# Side-chain replacements in a nanobody designed against a rubrerythrin domain

The target was a bacterial rubrerythrin diiron-binding domain-containing protein.

Target sequence: MKLCTASETISFIRGLEEKAAAFYESLAGRFPAKKDIFLGFANENVKYVKQVRMAYQSVITDAIEGCFAFDLNPDDFAFETDLPPDASLAQAAAKALEVEDAILSCYSKGAEQSGALLADVPRNFKMIVKKRQNRLEVLRSMK

Starting nanobody (the binder), numbered sequentially: QVQLQESGGGLVQPGGSLRLSCAASGTSFFSGSPGWYRQAPGKERELVASIMIYLGTLYAESVEGRFTISRDNVKNTLYLQMNSLKPEDTAMYYCRDRNGTSWGQGTQVTVSS

All structures and effects described here were predicted, and none was measured.

## 1. M52L and N99S

M52L with N99S made predicted binding stronger. In CDR2, Leu52 kept methionine's packing against target Glu98 and Asp101 but not Leu97. In CDR3, Asn99 had grazed target Asp75, whereas Ser99 rested against Ala78. Binder Arg98 gained contact with target Phe79, and binder Ser33 lost its hydrogen bond to target Asp101. Neither replacement could be credited alone. This mutant became the template, the best design so far and the basis for subsequent mutants.

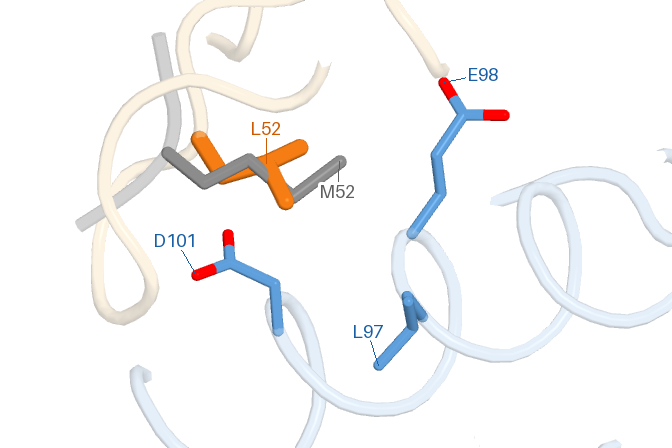
M52L beside target Leu97, Glu98 and Asp101, with the old side chain gray, the new one orange and target residues blue. These views use one predicted model apiece and draw its polar contacts as dashes; the text follows the consensus of the predictions, so the two can differ.

## 2. R98I

R98I was a large predicted regression from the template. In CDR3, Arg98 had packed against target Phe79, Glu98 and Ala102, hydrogen-bonded to the Glu98 backbone and formed a salt bridge with Asp101. The mutant could not be placed reliably on the target, probably because isoleucine lacks arginine's reach, charge and side-chain hydrogen-bond donors.

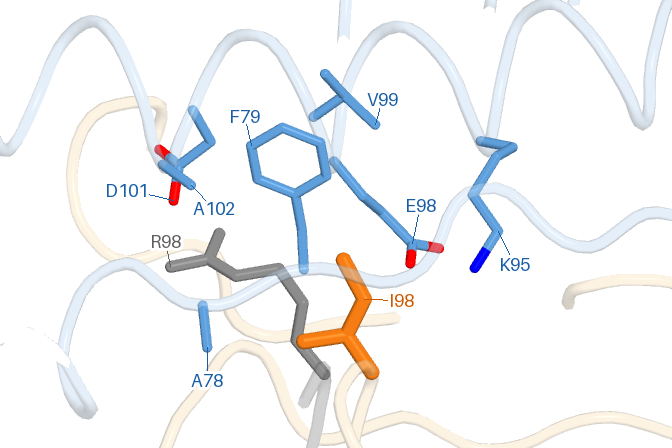
R98I with target Phe79, Glu98, Asp101 and Ala102.

## 3. G32N

After G32N, the binder showed a gain in predicted affinity. Gly32 in CDR1 had made no consistent contact. Asn32 hydrogen-bonded to the backbone of target Asp75 and Ala78 and packed against Asp76, suggesting that a small amide suited these accessible backbone groups. Although binder Ile53 lost contact with target Ser105, this mutant became the template.

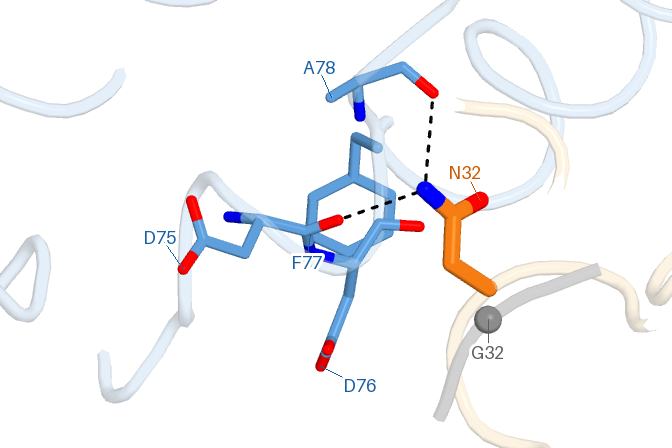
G32N with target Asp75, Asp76, Phe77 and Ala78.

## 4. S31G

S31G left the nanobody a weaker binder in the prediction. Ser31 in CDR1 had hydrogen-bonded to target Asp76, while glycine made no lasting contact. Binder Arg98 also lost target Phe79 and its bond to the Glu98 backbone. Binder Tyr54 gained packing with target Ser105 and a hydrogen bond to Ser108, which apparently did not compensate.

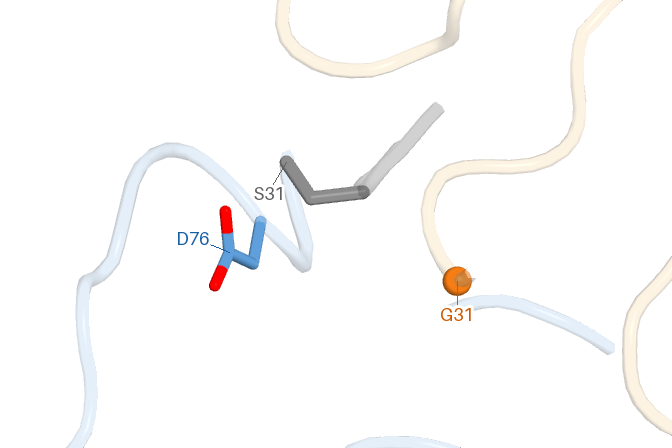
S31G with target Asp76.

## 5. T57I

T57I was predicted to make little difference. Neither side chain at this CDR2 position engaged the target consistently, which may explain the tolerance. Other contacts were traded: binder Arg96 gained a salt bridge with target Glu80, binder Arg98 exchanged target Phe79 for Asp76 and Phe77, and binder Asn32 and Leu52 each lost an interaction. The template was retained.

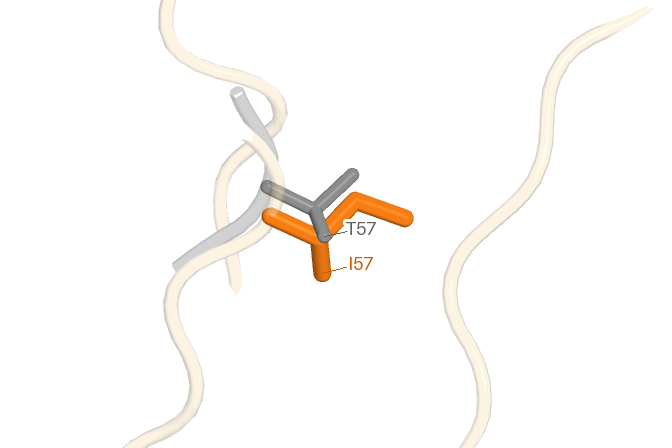
T57I, with no target residue close enough to be drawn.

## 6. R98N and T101N

R98N with T101N made predicted binding much weaker. Asn98 only brushed target Ala78 and Glu98, without arginine's salt bridge, hydrogen bond or broad packing. Binder Asn32 also lost its bond to target Asp75. Neither threonine nor asparagine at CDR3 position 101 made steady contact, so R98N was the likelier cause, although it was not tested alone.

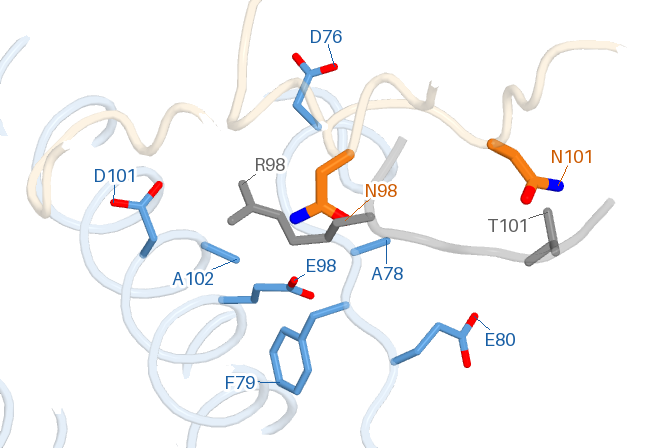
R98N and T101N with target Ala78, Phe79, Glu80, Glu98 and Asp101.

## 7. L52H

L52H was a large regression in the model. Leu52 had lain against target Glu98 and Asp101, but the histidine mutant gave no dependable binding arrangement. A rigid, polar ring may have fitted poorly where leucine packed.

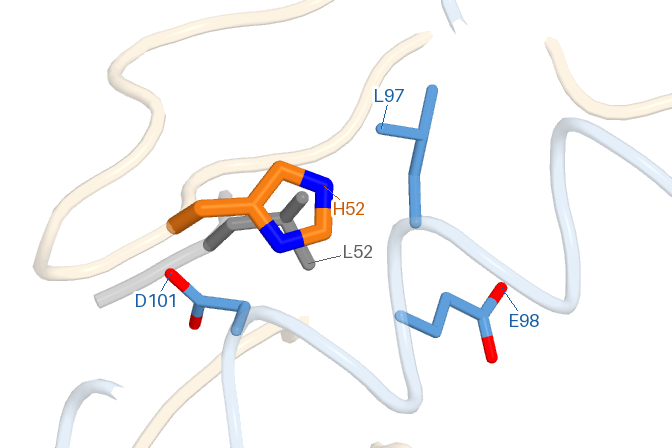
L52H with target Leu97, Glu98 and Asp101.

## 8. N32F and S99V

After N32F and S99V, predicted affinity fell sharply. Phe32 still packed against target Asp76, but its ring could not reproduce asparagine's backbone hydrogen bonds. Val99, like serine, made only marginal contact. Binder Arg98 switched its hydrogen bonding from the target Glu98 backbone to that of Asp76 and Ala78. In the binder framework, Tyr37 and Glu46 lost bonds to target Glu98 and Gln91, respectively. The contacts pointed toward N32F without isolating it.

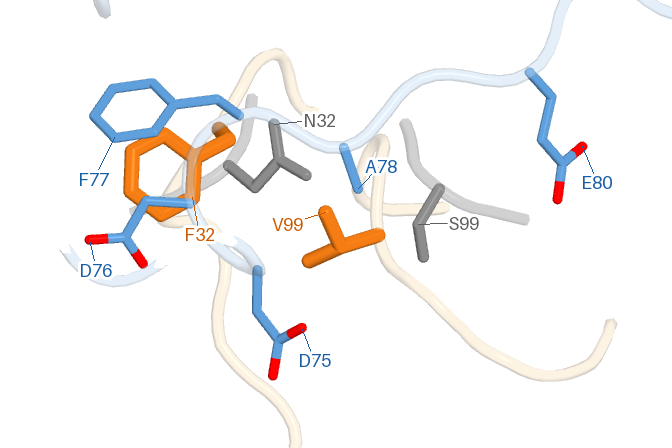
N32F and S99V with target Asp75, Asp76, Phe77 and Ala78.

## 9. R98I

R98I, now in the template carrying Asn32, left a far weaker predicted binder. Arginine had again joined target Phe79 to the helix bearing Glu98, Asp101 and Ala102, and isoleucine again yielded no reliable complex. The bonds from binder Asn32 apparently could not substitute for this anchor.

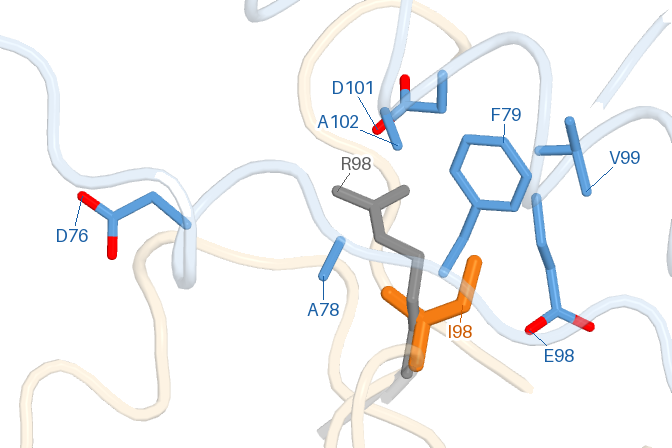
R98I with target Phe79, Glu98, Asp101 and Ala102.

## 10. L52M and S99H

L52M with S99H was a major predicted setback. Met52 regained target Leu97, and His99 packed against target Asp75 and bonded to its backbone, where serine had only grazed Ala78. However, binder Asn32 lost its own bond to that backbone, perhaps through competition. Binder Arg98 shifted its backbone partner from target Glu98 to Asp76, binder Glu46 lost target Gln91, and binder Glu44 approached the like-charged target Asp86. The two replacements' effects could not be separated.

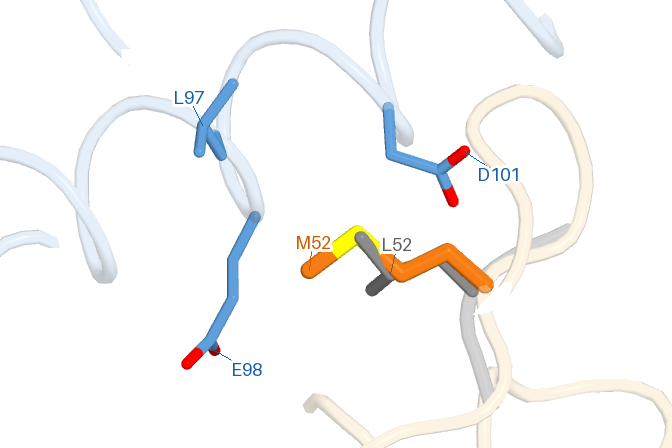
L52M with target Leu97, Glu98 and Asp101.

## 11. L52F

L52F made modelled binding much weaker. Phe52 kept leucine's partners and added target Leu97, while binder Ile53 gained target Ser105 and binder Arg96 formed a salt bridge with target Glu98. Yet binder Asn32 lost its interactions with target Asp75 and Asp76, and binder Glu46 lost target Gln91. The bulkier ring may have shifted the binder, so hydrophobicity alone seemed insufficient here.

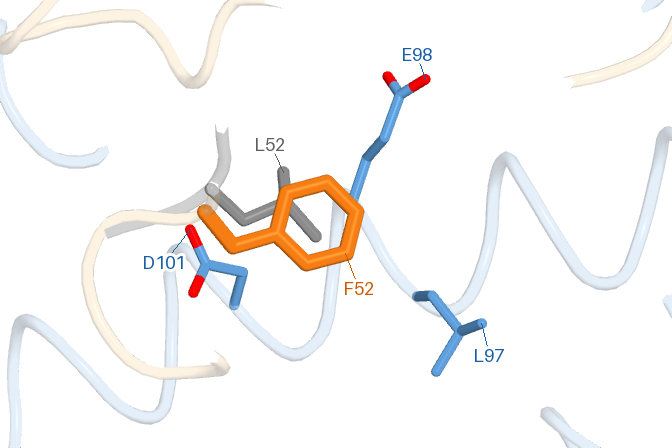
L52F with target Leu97, Glu98 and Asp101.

## 12. Y54H

Y54H was a predicted regression from the template. His54 in CDR2 preserved tyrosine's main-chain bond to target Asp101 and its packing on Leu104, adding contact with Asp101 and Ser105 and a hydrogen bond to Ser105. Meanwhile, binder Arg98 traded its Phe79 contact and Glu98 backbone bond for target Asp76 and Phe77, and binder Asn32 lost its bond to target Asp75. Similar shifts had been harmless with T57I, so the contacts did not fully explain the decline.

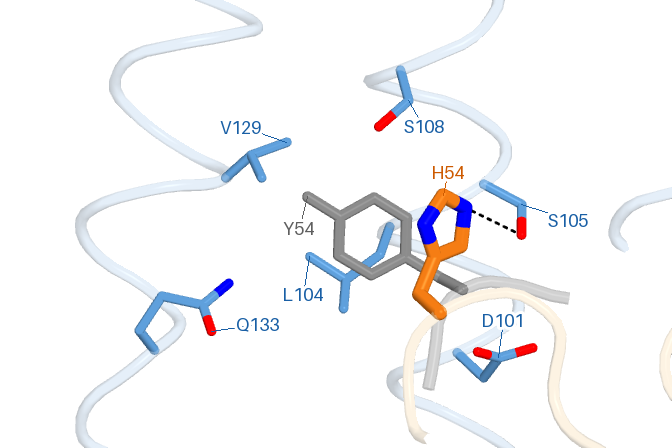
Y54H with target Asp101, Leu104, Ser105 and Ser108.

## 13. L55K and R98I

After L55K and R98I, the binder showed a large loss in computed affinity and no credible placement on the target. Leu55 in CDR2 had packed against target Leu97, Asp101 and Leu136, with a main-chain bond to Asp101. Lysine might suit those leucines poorly, but removing the Arg98 anchor had already been as damaging alone, leaving the effect of L55K unknown.

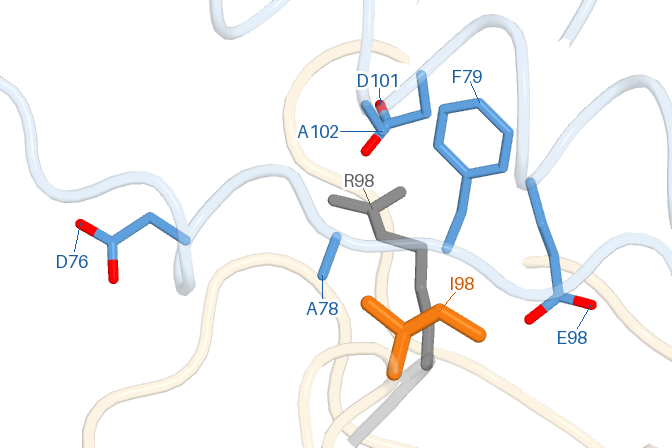
R98I, overlaid on the template's pose, with target Phe79, Glu98, Asp101 and Ala102.

## 14. N32Y

N32Y left a much weaker binder in the model. Tyr32 merely skimmed target Asp75, losing asparagine's backbone bonds and its packing on Asp76. As with phenylalanine, the ring was probably too large to take the amide's place, and its distant hydroxyl did not restore the bonds.

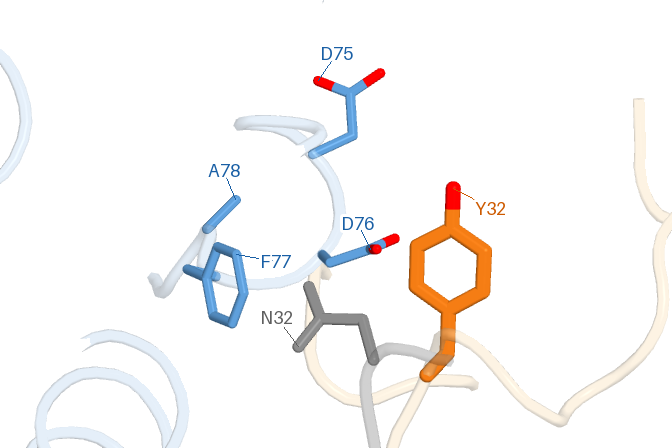
N32Y with target Asp75, Asp76, Phe77 and Ala78.

## 15. L52S

L52S was a severe predicted setback, with no well-defined complex. Serine was presumably too short and polar to reproduce leucine's packing against target Glu98 and Asp101, indicating that avoiding bulk was not enough.

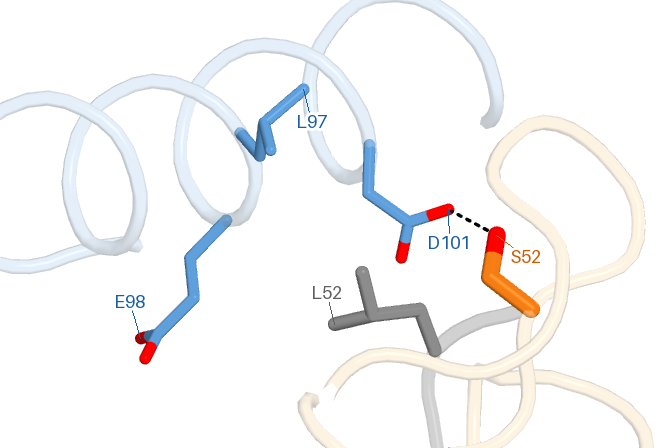
L52S with target Leu97, Glu98 and Asp101.

## 16. L52R

L52R made predicted binding far weaker, and the mutant's placement was unreliable. Although leucine's partners, target Glu98 and Asp101, were acidic, a positive charge did not help. Together, the position 52 mutants suggested that a close nonpolar fit mattered more than charge pairing.

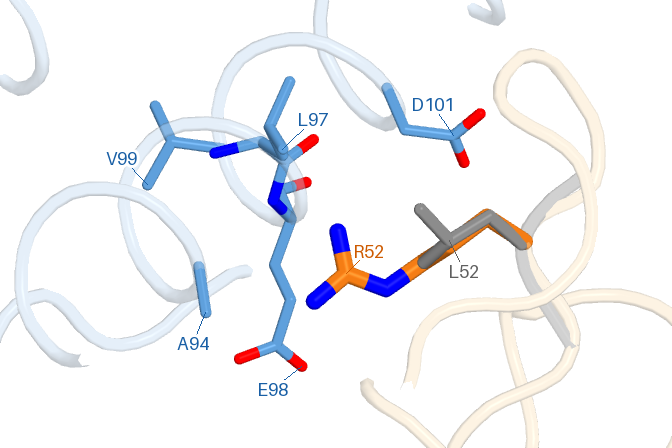
L52R, overlaid on the template's pose, with target Leu97, Glu98 and Asp101.

## 17. I53P

I53P was a predicted improvement on the template. Proline lacks a backbone NH, and this CDR2 position lost its hydrogen bond to target Asp101, retaining only light contact with Asp101 and Ser105. Elsewhere, binder Arg98 gained a backbone-to-backbone bond with target Glu80, and binder Ser99 settled against target Ala78. Proline may have stiffened the loop in a favorable shape, but its own contacts did not explain the gain. The replacement was kept.

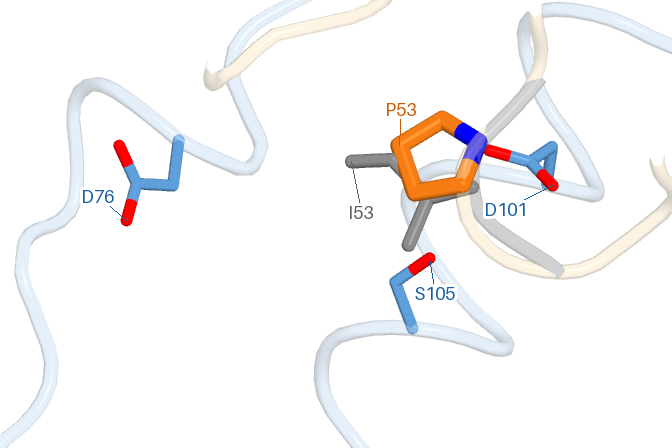
I53P with target Asp76, Asp101 and Ser105.

## Final design

The best design carried G32N, M52L, I53P and N99S. It was predicted to bind far better than the starting nanobody, with moderate confidence in the modelled interface.

Final sequence: QVQLQESGGGLVQPGGSLRLSCAASGTSFFSNSPGWYRQAPGKERELVASILPYLGTLYAESVEGRFTISRDNVKNTLYLQMNSLKPEDTAMYYCRDRSGTSWGQGTQVTVSS

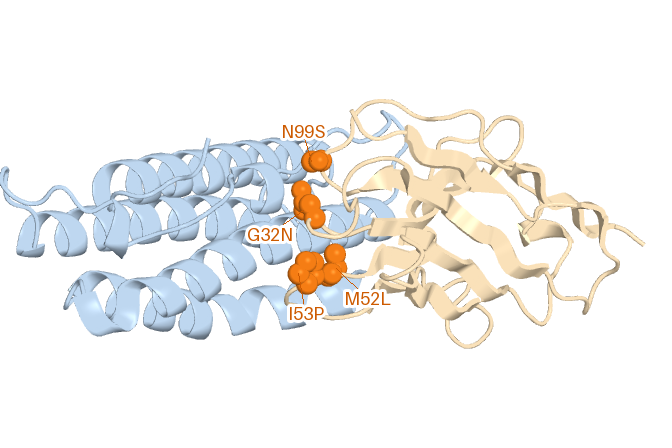
The whole final complex, with the target pale blue, the binder pale orange and side chains differing from the start as orange spheres.

## What the predictions favored

The predictions favored a binder spanning the target's Asp75–Glu80 segment and the helix around Glu98 and Asp101. Arginine at binder position 98 linked the two, combining long-range packing with a salt bridge to target Asp101. In CDR1, small polar side chains were preferred: Asn32 for the target backbone and Ser31 for target Asp76.

In CDR2, the predictions favored a medium-sized aliphatic leucine at 52, proline over isoleucine at 53 and tyrosine over histidine at 54. Binder Leu55 covered target Leu97 and Leu136, and binder Ser99 lay against target Ala78, though neither position was varied alone. Position 57 tolerated isoleucine without benefit.

The changes to avoid were shorter, uncharged residues at binder position 98, aromatic rings at 32, glycine at 31, and aromatic, small polar or positively charged residues at 52. Extra local contacts often came with weaker predicted binding when the interactions of binder Asn32 or Arg98 were disturbed.